# Designing a nanobody against a YCII-related domain-containing protein

The target is a YCII-related domain-containing protein from Actinomycetes.

Target sequence: MYFVATGTITHPDEIGPHMPEEIRVLDELREQGVVKEVFRLAVGSGVINILEAGSLEEARAHLGRLPFVALGFMNFEYAEVARLQPSRDR

Starting nanobody, numbered sequentially along the chain: QVQLQESGGGLVQSGGSLRLSCAASRNILIFSTTGWYRQAPGNQRELVASITSDGSTNYVDSVKGRFTISRDIAENTVYLQMNSLNPEDTAVYYCKGLLENLYVRIDYWGKGTQVTVSS

Folding the sequences together gives this model.
Amino acid sequence: MYFVATGTITHPDEIGPHMPEEIRVLDELREQGVVKEVFRLAVGSGVINILEAGSLEEARAHLGRLPFVALGFMNFEYAEVARLQPSRDR
Amino acid sequence: QVQLQESGGGLVQSGGSLRLSCAASRNILIFSTTGWYRQAPGNQRELVASITSDGSTNYVDSVKGRFTISRDIAENTVYLQMNSLNPEDTAVYYCKGLLENLYVRIDYWGKGTQVTVSS
Repeated sequence: MYFVATGTITHPDEIGPHMPEEIRVLDELREQGVVKEVFRLAVGSGVINILEAGSLEEARAHLGRLPFVALGFMNFEYAEVARLQPSRDR
Repeated sequence: QVQLQESGGGLVQSGGSLRLSCAASRNILIFSTTGWYRQAPGNQRELVASITSDGSTNYVDSVKGRFTISRDIAENTVYLQMNSLNPEDTAVYYCKGLLENLYVRIDYWGKGTQVTVSS
């Protein structure tokens, strides 16, 4: 199953000291195939993740390992999504 | 909340000097860049001087050799020493802090302080 997770960073001035551990956990989630893509807003304090997980509960559990989530500096909203198949290249 | 407060503006005669201060409510090292901008009436806000977290400085050509940006990390304050002022330096001066890392890119601005250079 695929999910779009939209993150709001609520404490942008407090996340700096936690960045090394945040990056380490994010890289683990990429290696496990859970995080497919991650984007931040070009300006501001939002993030967007594309996830693959077996359920919404599993997706929440994976992203809940991120230090910013665990410390309450970031919250995610989830939507289950599906790939649109190209009409010409099926 | 991150806040920046400028002080030290005022009226000065041509050839005079002023020192602007920008006090931050947080450790100024959270900013990847801190700097001074100015805006004269009818003009766009323009960079005057900036300082990176590692201490590297940058100046617009029109102020090189006359203005010096510096900081006191212990006091969370950034300074602009302005020497050899001329009427073309008349503007509102703004302090800016750029909070930029992997997850965020946010500009914080002070309210500005007026600098007026009389002929």

All structures and outcomes described here are computed predictions, and none has been tested in the laboratory.

1. Q: What does N101F/Y103D, in the binder's CDR3 loop, do to the starting design? A: Predicted affinity decreases sharply. Originally, binder N101 rests against target M19, while Y103 sits among target I9, M19, E22, V47, F68 and M74 and hydrogen-bonds to E22. The variant cannot be placed reliably, so its contacts are unknown. Putting a short, charged aspartate into a mostly hydrophobic pocket is probably costly, though the phenylalanine may contribute.

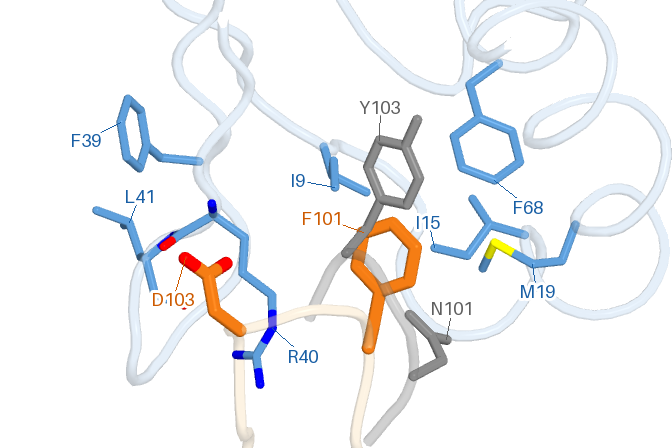
N101F/Y103D laid onto the earlier design's pose, with old side chains gray, new ones orange, and target residues, including I9, M19 and F68, blue. Dashes in these pictures mark polar contacts in a single prediction; some don't hold up in repeat predictions, and the text doesn't count them.

2. Q: How does V104I/R105N, further along CDR3, compare with the starting design? A: It is predicted to weaken binding. Binder I104 keeps valine's contacts with target I9 and S45 and adds P12 and I15. Binder N105 retains the backbone hydrogen bond with target G44 but trades packing against V43 for a hydrogen bond to the A42 backbone. Binder L102 also leaves target I23, so the added contacts may come at the expense of the loop's overall fit.

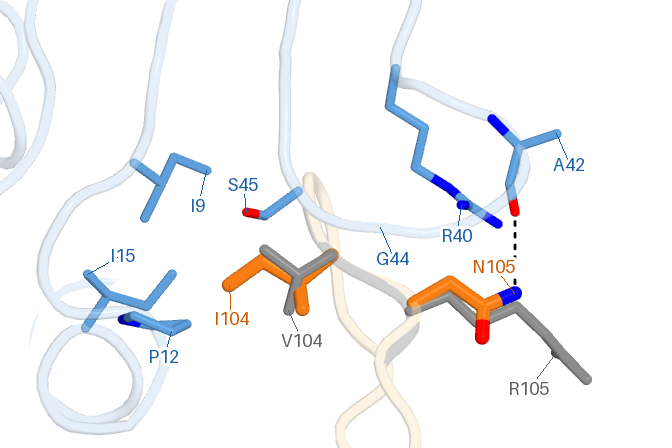
V104I/R105N beside target I9, P12, I15, A42 and G44.

3. Q: What follows from the CDR3 mutations E100Q/N101I? A: There is a large decrease in predicted affinity, and no dependable bound structure emerges. Binder E100 forms a salt bridge with target R40 in the starting design, which neutral glutamine cannot reproduce. Isoleucine replaces a small polar residue beside target M19 with a branched hydrophobic one. Either mutation could be responsible.

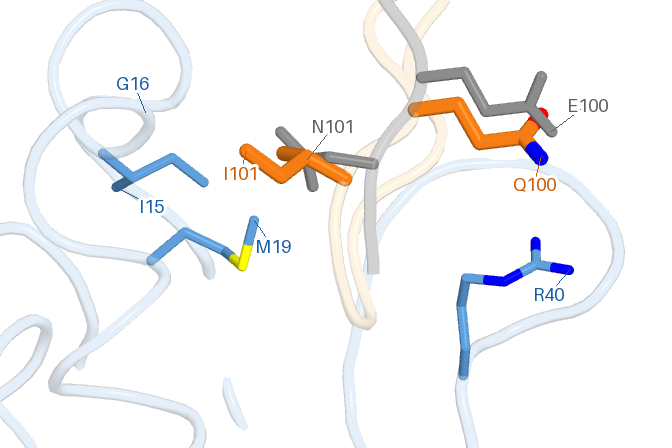
E100Q/N101I near target I15, M19 and R40.

4. Q: What happens with R26K/L102Y, which changes both CDR1 and CDR3? A: Predicted affinity increases, making this the best design so far. Binder R26 forms a salt bridge with target D13 alone, whereas K26 pairs with both D13 and E14. Binder Y102 keeps leucine's packing against target M19 and I23, and shows a hydrogen bond to R30 in place of the backbone bond to R40. Elsewhere, the backbone of binder V2 bonds to target D13, and binder V104 loses target I9. Fuller charge pairing and tyrosine's polar tip are both plausible sources of the gain.

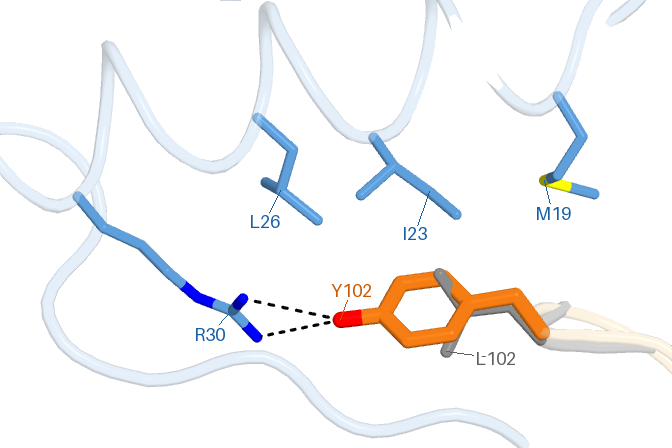
L102Y with target M19, I23, L26 and R30.

5. Q: With those mutations carried forward, what does D54G/Y103F do? A: It is predicted to strengthen binding, and both mutations are kept. Binder position 54, in CDR2, makes no lasting contact before or after. Binder F103 gives up tyrosine's hydrogen bond to target E22 and its contacts with V47 and M74, but gains I15 and I23. Binder V104 picks up target I9 and P12, while binder E100 loses its salt bridge and Y102 loses target M19. The pocket may prefer a ring without a hydroxyl, although an indirect effect of the glycine cannot be excluded.

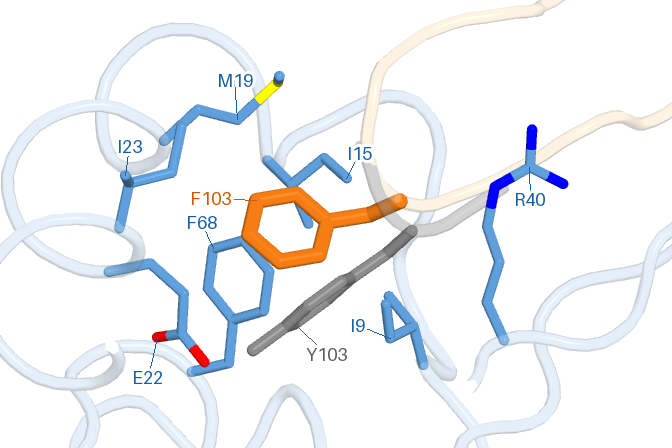
Y103F among target I9, I15, M19, E22, I23 and F68.

6. Q: How does the CDR3 pair L99I/I106V affect that design? A: Predicted affinity increases, and this variant becomes the best design so far. Binder L99 touches target P12 and D13, whereas I99 touches only D13. Binder V106 lies against target P12 and G44, just as isoleucine does. Binder F103 loses target I15, and binder V104 loses target P12. These contacts do not explain the improvement.

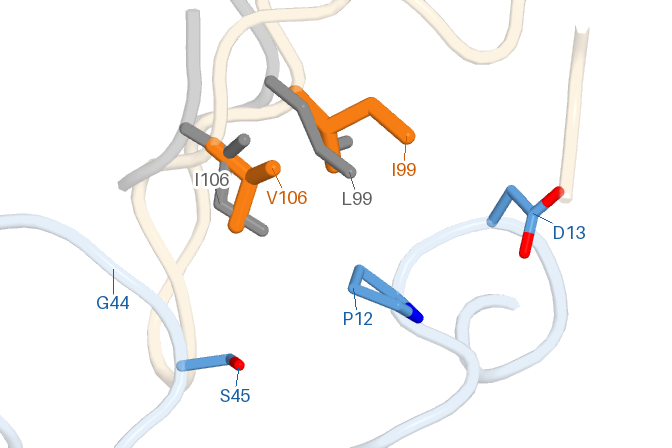
L99I/I106V next to target P12, D13, G44 and S45.

7. Q: What is the effect of F103Y/V104I in CDR3? A: The pair is predicted to weaken binding greatly. Binder Y103 recovers the hydrogen bond to target E22 and reaches L26, V47 and M74, but leaves I23. Binder I104 exchanges target I9 for P12 and adds a backbone hydrogen bond to R40. Binder I30 and V106 lose target D13 and P12, respectively, suggesting that the two larger side chains shift how the nanobody sits.

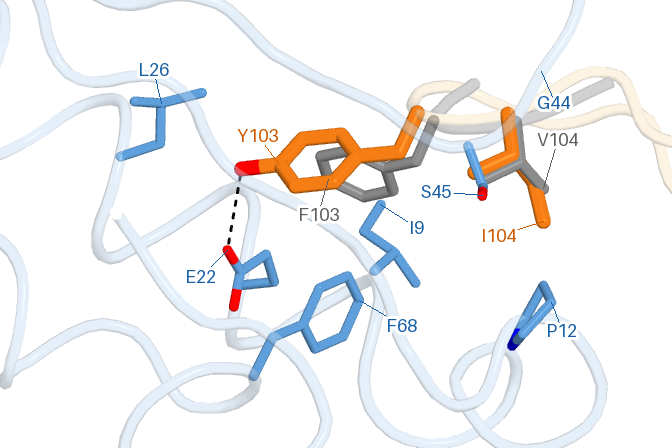
F103Y/V104I with target I9, P12, E22, L26 and F68.

8. Q: And if the CDR3 combination is F103Y/V106I? A: Predicted affinity decreases steeply. Binder Y103 again bonds to target E22 and leaves I23, while binder I106 adds target S45. The salt bridge from binder E100 to target R40 returns, but hydrogen bonds from binder Y102 to R40 and from binder Q1 to target T10 disappear. Both mutations restore starting residues, which supports keeping F103 and V106 without separating their effects.

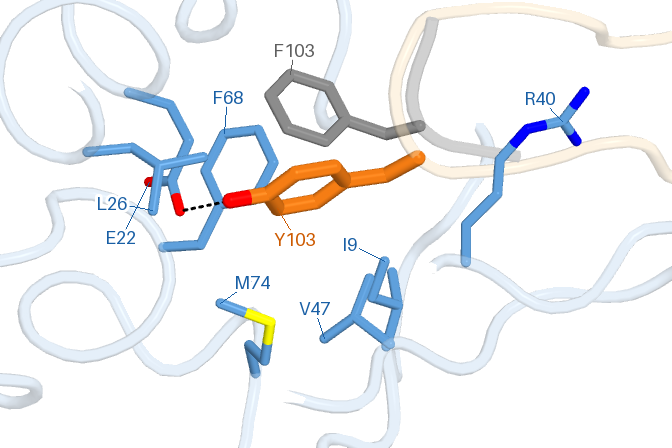
F103Y surrounded by target I9, E22, V47, F68 and M74.

9. Q: How does the binder fare with N101Y/V104S in CDR3? A: Its predicted affinity decreases greatly, and its position on the target becomes uncertain. In the best design so far, binder N101 touches target M19, and binder V104 covers target I9, I15 and S45. Serine probably covers that largely hydrophobic patch poorly, and tyrosine may be too bulky for position 101.

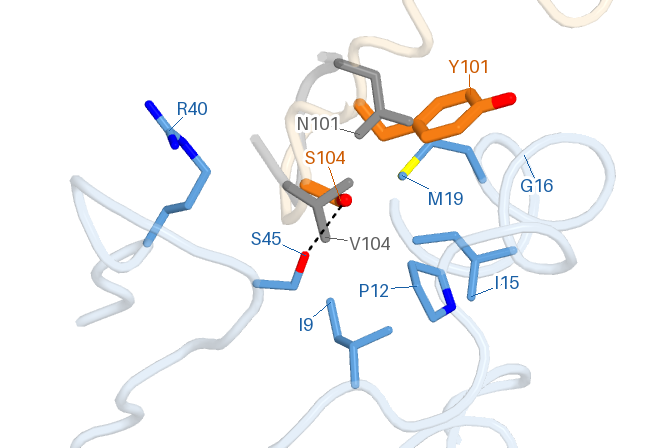
N101Y/V104S near target I9, I15, M19 and S45.

10. Q: What comes of K26E/I30R, both in CDR1? A: This variant is predicted to weaken binding substantially. Binder K26 forms salt bridges with target D13 and E14, but E26 makes no stable contact, as one would expect of an acid facing other acids. Binder R30 replaces isoleucine's packing against target D13 with a hydrogen bond to its backbone. A positive charge at position 30 apparently cannot stand in for the lysine.

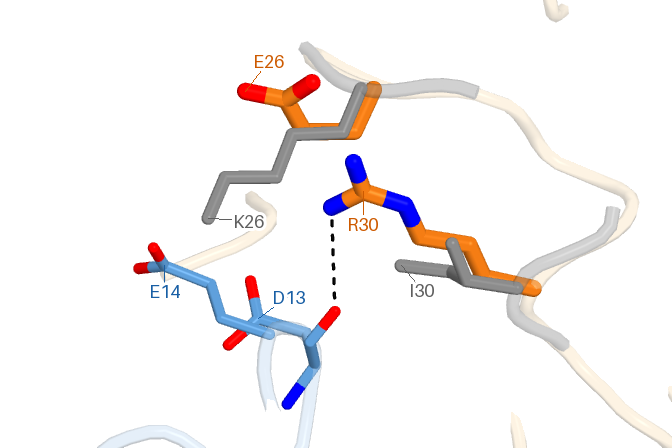
K26E/I30R with target D13 and E14.

11. Q: What do the neighboring CDR3 mutations Y102N/F103L bring? A: They bring a large decrease in predicted affinity. Binder N102 keeps the backbone hydrogen bond to target R40 but loses tyrosine's contact with I23. Binder L103 still meets target M19 and F68, yet no longer reaches I9, E22 or I23. Leucine is hydrophobic too, so the lost packing suggests that the size and shape of the aromatic rings matter.

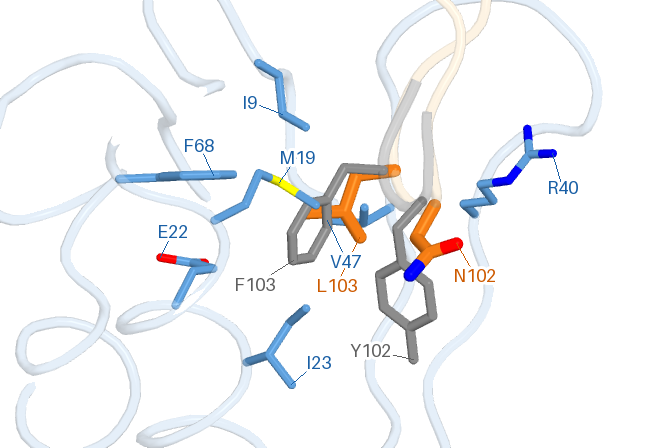
Y102N/F103L among target I9, M19, E22, I23 and F68.

12. Q: Where does K26R/I99Q, in CDR1 and CDR3, leave the design? A: Predicted affinity decreases. Binder R26 touches target D13 and E14 but, unlike lysine, forms a salt bridge only with D13. Binder Q99 swaps packing against target D13 for a hydrogen bond to the P12 backbone, and binder F103 and V104 both lose target I9. Conserving a charge does not necessarily conserve its pairing, though the altered CDR3 packing may matter as much.

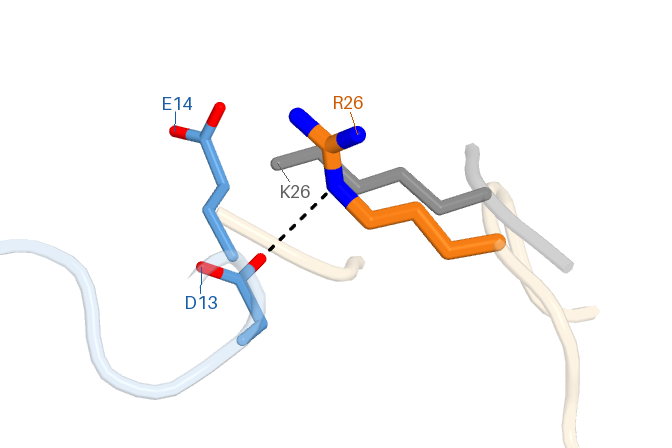
K26R beside target D13 and E14.

13. Q: What about R105E/V106A, toward the end of CDR3? A: It is predicted to weaken binding. Despite the reversed charge, binder E105 keeps arginine's contact with target V43 and the backbone hydrogen bond with G44. Binder A106 still touches target P12 but loses G44. The smaller side chain may leave a gap, and an added negative charge may be unwelcome on a target rich in acidic residues.

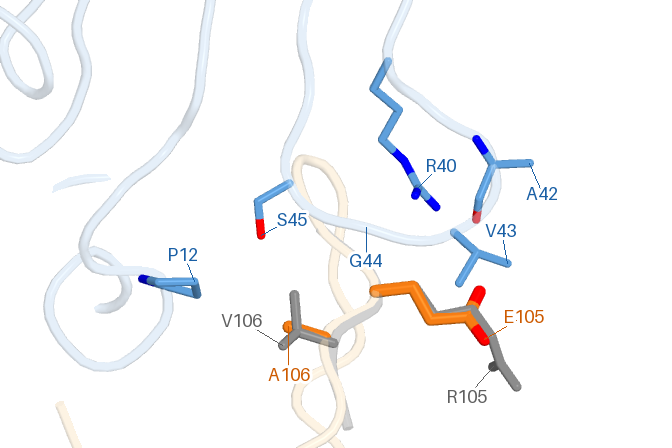
R105E/V106A alongside target P12, V43 and G44.

14. Q: How does N101S/F103Y in CDR3 turn out? A: Predicted affinity decreases markedly. Where binder N101 rests on target M19, serine only grazes M19 and R40. Binder Y103 bonds to target E22 and reaches L26, V47 and M74, but loses M19 and I23. Binder Y102 gains target M19 and exchanges its bond to R40 for one to R30. Each variant restoring Y103 has fared much worse, which points to the tyrosine, although it always comes with another mutation.

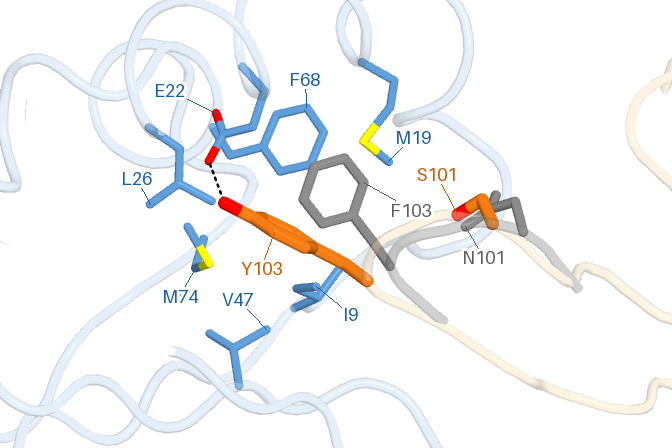
N101S/F103Y with target M19, E22, L26, V47 and M74.

15. Q: What results from N101I/R105K, also in CDR3? A: The variant is predicted to weaken binding severely, with no trustworthy placement from which to read contacts. Lysine keeps the charge of binder R105 and could in principle keep its backbone bond with target G44. Suspicion therefore falls on binder position 101, beside target M19: every variant with phenylalanine, tyrosine or isoleucine there has lacked a reliable pose, whatever the accompanying mutation.

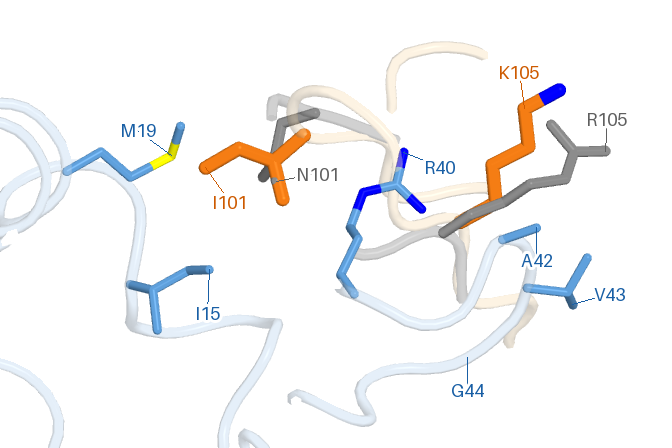
N101I/R105K laid onto the earlier design's pose, near target M19, V43 and G44.

16. Q: What does the CDR3 variant V104L/V106L do? A: Predicted affinity decreases. Both leucines retain the valines' contacts, with binder L104 adding target P12 and binder L106 adding target S45. However, binder Q1 and V2 lose their hydrogen bonds to target T10 and D13, and binder K26 loses its salt bridge with target E14. Extra bulk in CDR3 may nudge these other parts of the nanobody away from the target loop.

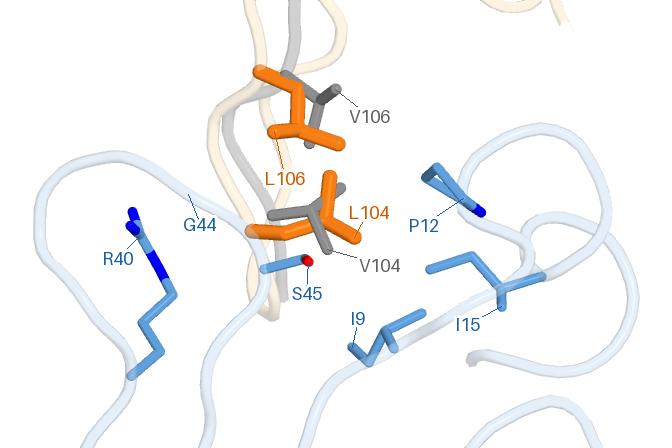
V104L/V106L against target I9, P12, I15, G44 and S45.

17. Q: How does I99L/N101D in CDR3 compare with the best design so far? A: It is predicted to weaken binding. Binder L99 adds target P12 to the existing D13 contact, and binder D101 touches target M19 as asparagine does. Binder F103 gains target L26 but loses I9. Aspartate's similar shape may preserve the pose while its charge suits the site less well, but the contacts give no clear cause.

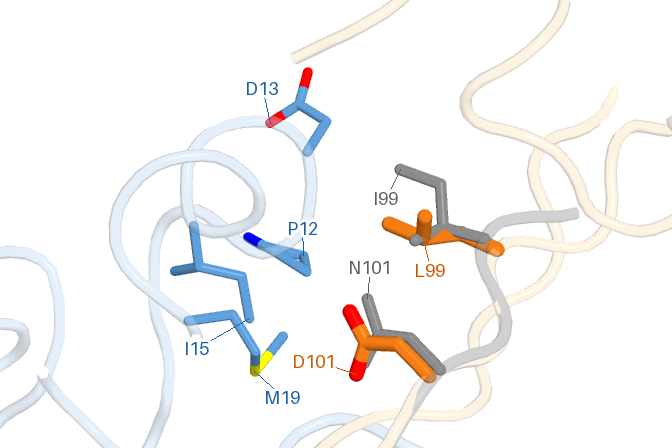
I99L/N101D near target P12, D13, I15 and M19.

18. Q: What happens when CDR1 and CDR3 receive K26P/I99Y? A: A large decrease in predicted affinity follows. Binder P26 has no sustained contact, so lysine's salt bridges with target D13 and E14 are gone. Binder Y99 keeps target D13 and adds packing and a hydrogen bond at P12, while binder Q1, I30 and F103 lose target T10, D13 and I9, respectively. The ring's new contacts seem unable to offset these losses and may cause some of them.

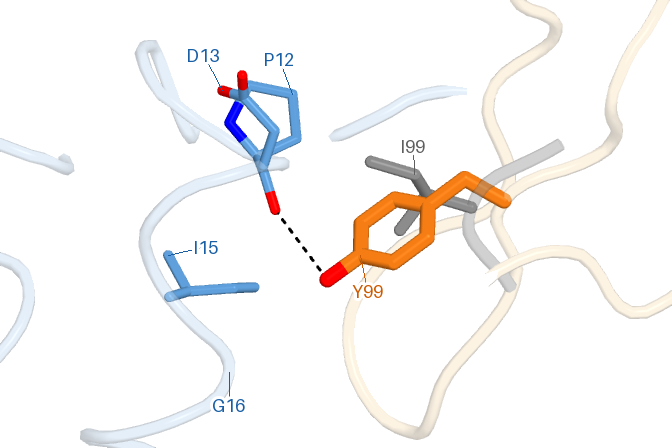
I99Y with target P12, D13, I15 and G16.

19. Q: And what of K26H/I99Y at the same positions? A: It too is predicted to weaken binding greatly. Binder H26, shorter than lysine and mostly uncharged, makes no persistent contact. Binder Y99 lies against target P12 and D13. Binder Q1 and Y108 gain hydrogen bonds to target D13, but Q1 loses target T10 and binder I30 loses D13. The missing salt bridges are a likely cause, though this variant shares Y99 with the previous one, so the tyrosine may also be at fault.

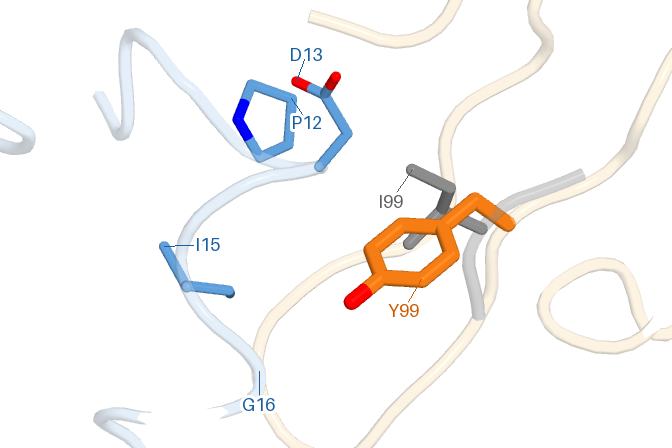
I99Y beside target P12, D13, I15 and G16.

The best design overall is variant 6, which carries R26K/D54G/L99I/L102Y/Y103F/I106V. Its predicted affinity is far higher than that of the starting design, and its interface is modelled with confidence.

Final sequence: QVQLQESGGGLVQSGGSLRLSCAASKNILIFSTTGWYRQAPGNQRELVASITSGGSTNYVDSVKGRFTISRDIAENTVYLQMNSLNPEDTAVYYCKGLIENYFVRVDYWGKGTQVTVSS

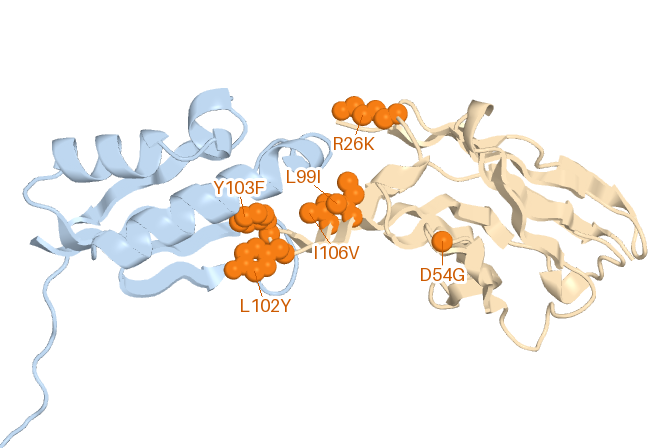
The whole final complex, with the target pale blue, the binder pale orange, and side chains that differ from the start as orange spheres.

The predictions favor a binder that fills the target's hydrophobic pocket with CDR3 and meets its acidic loop with CDR1. Because the mutations come in pairs, the preference at any single position is an inference. At the pocket, they favor phenylalanine at binder position 103, against target I9, M19, E22, I23 and F68. Beside it, tyrosine at 102 covers target I23, and a small, neutral asparagine at 101 touches target M19.

Compact valines suit binder positions 104 and 106, the first against target I9, I15 and S45 and the second against P12 and G44. Between them, binder R105 pairs backbone to backbone with target G44. At the acidic loop, the predictions favor lysine at binder position 26, bridging target D13 and E14, with binder V2, I30 and I99 packed around D13.

They disfavor bulky or hydrophobic residues at binder position 101, replacement of the plain aromatic ring at 103, larger or smaller substitutes for the two valines, and loss of the positive charge at 26. Added contacts alone are a poor guide, since several variants gain them locally while losing others elsewhere, and their predicted affinity decreases.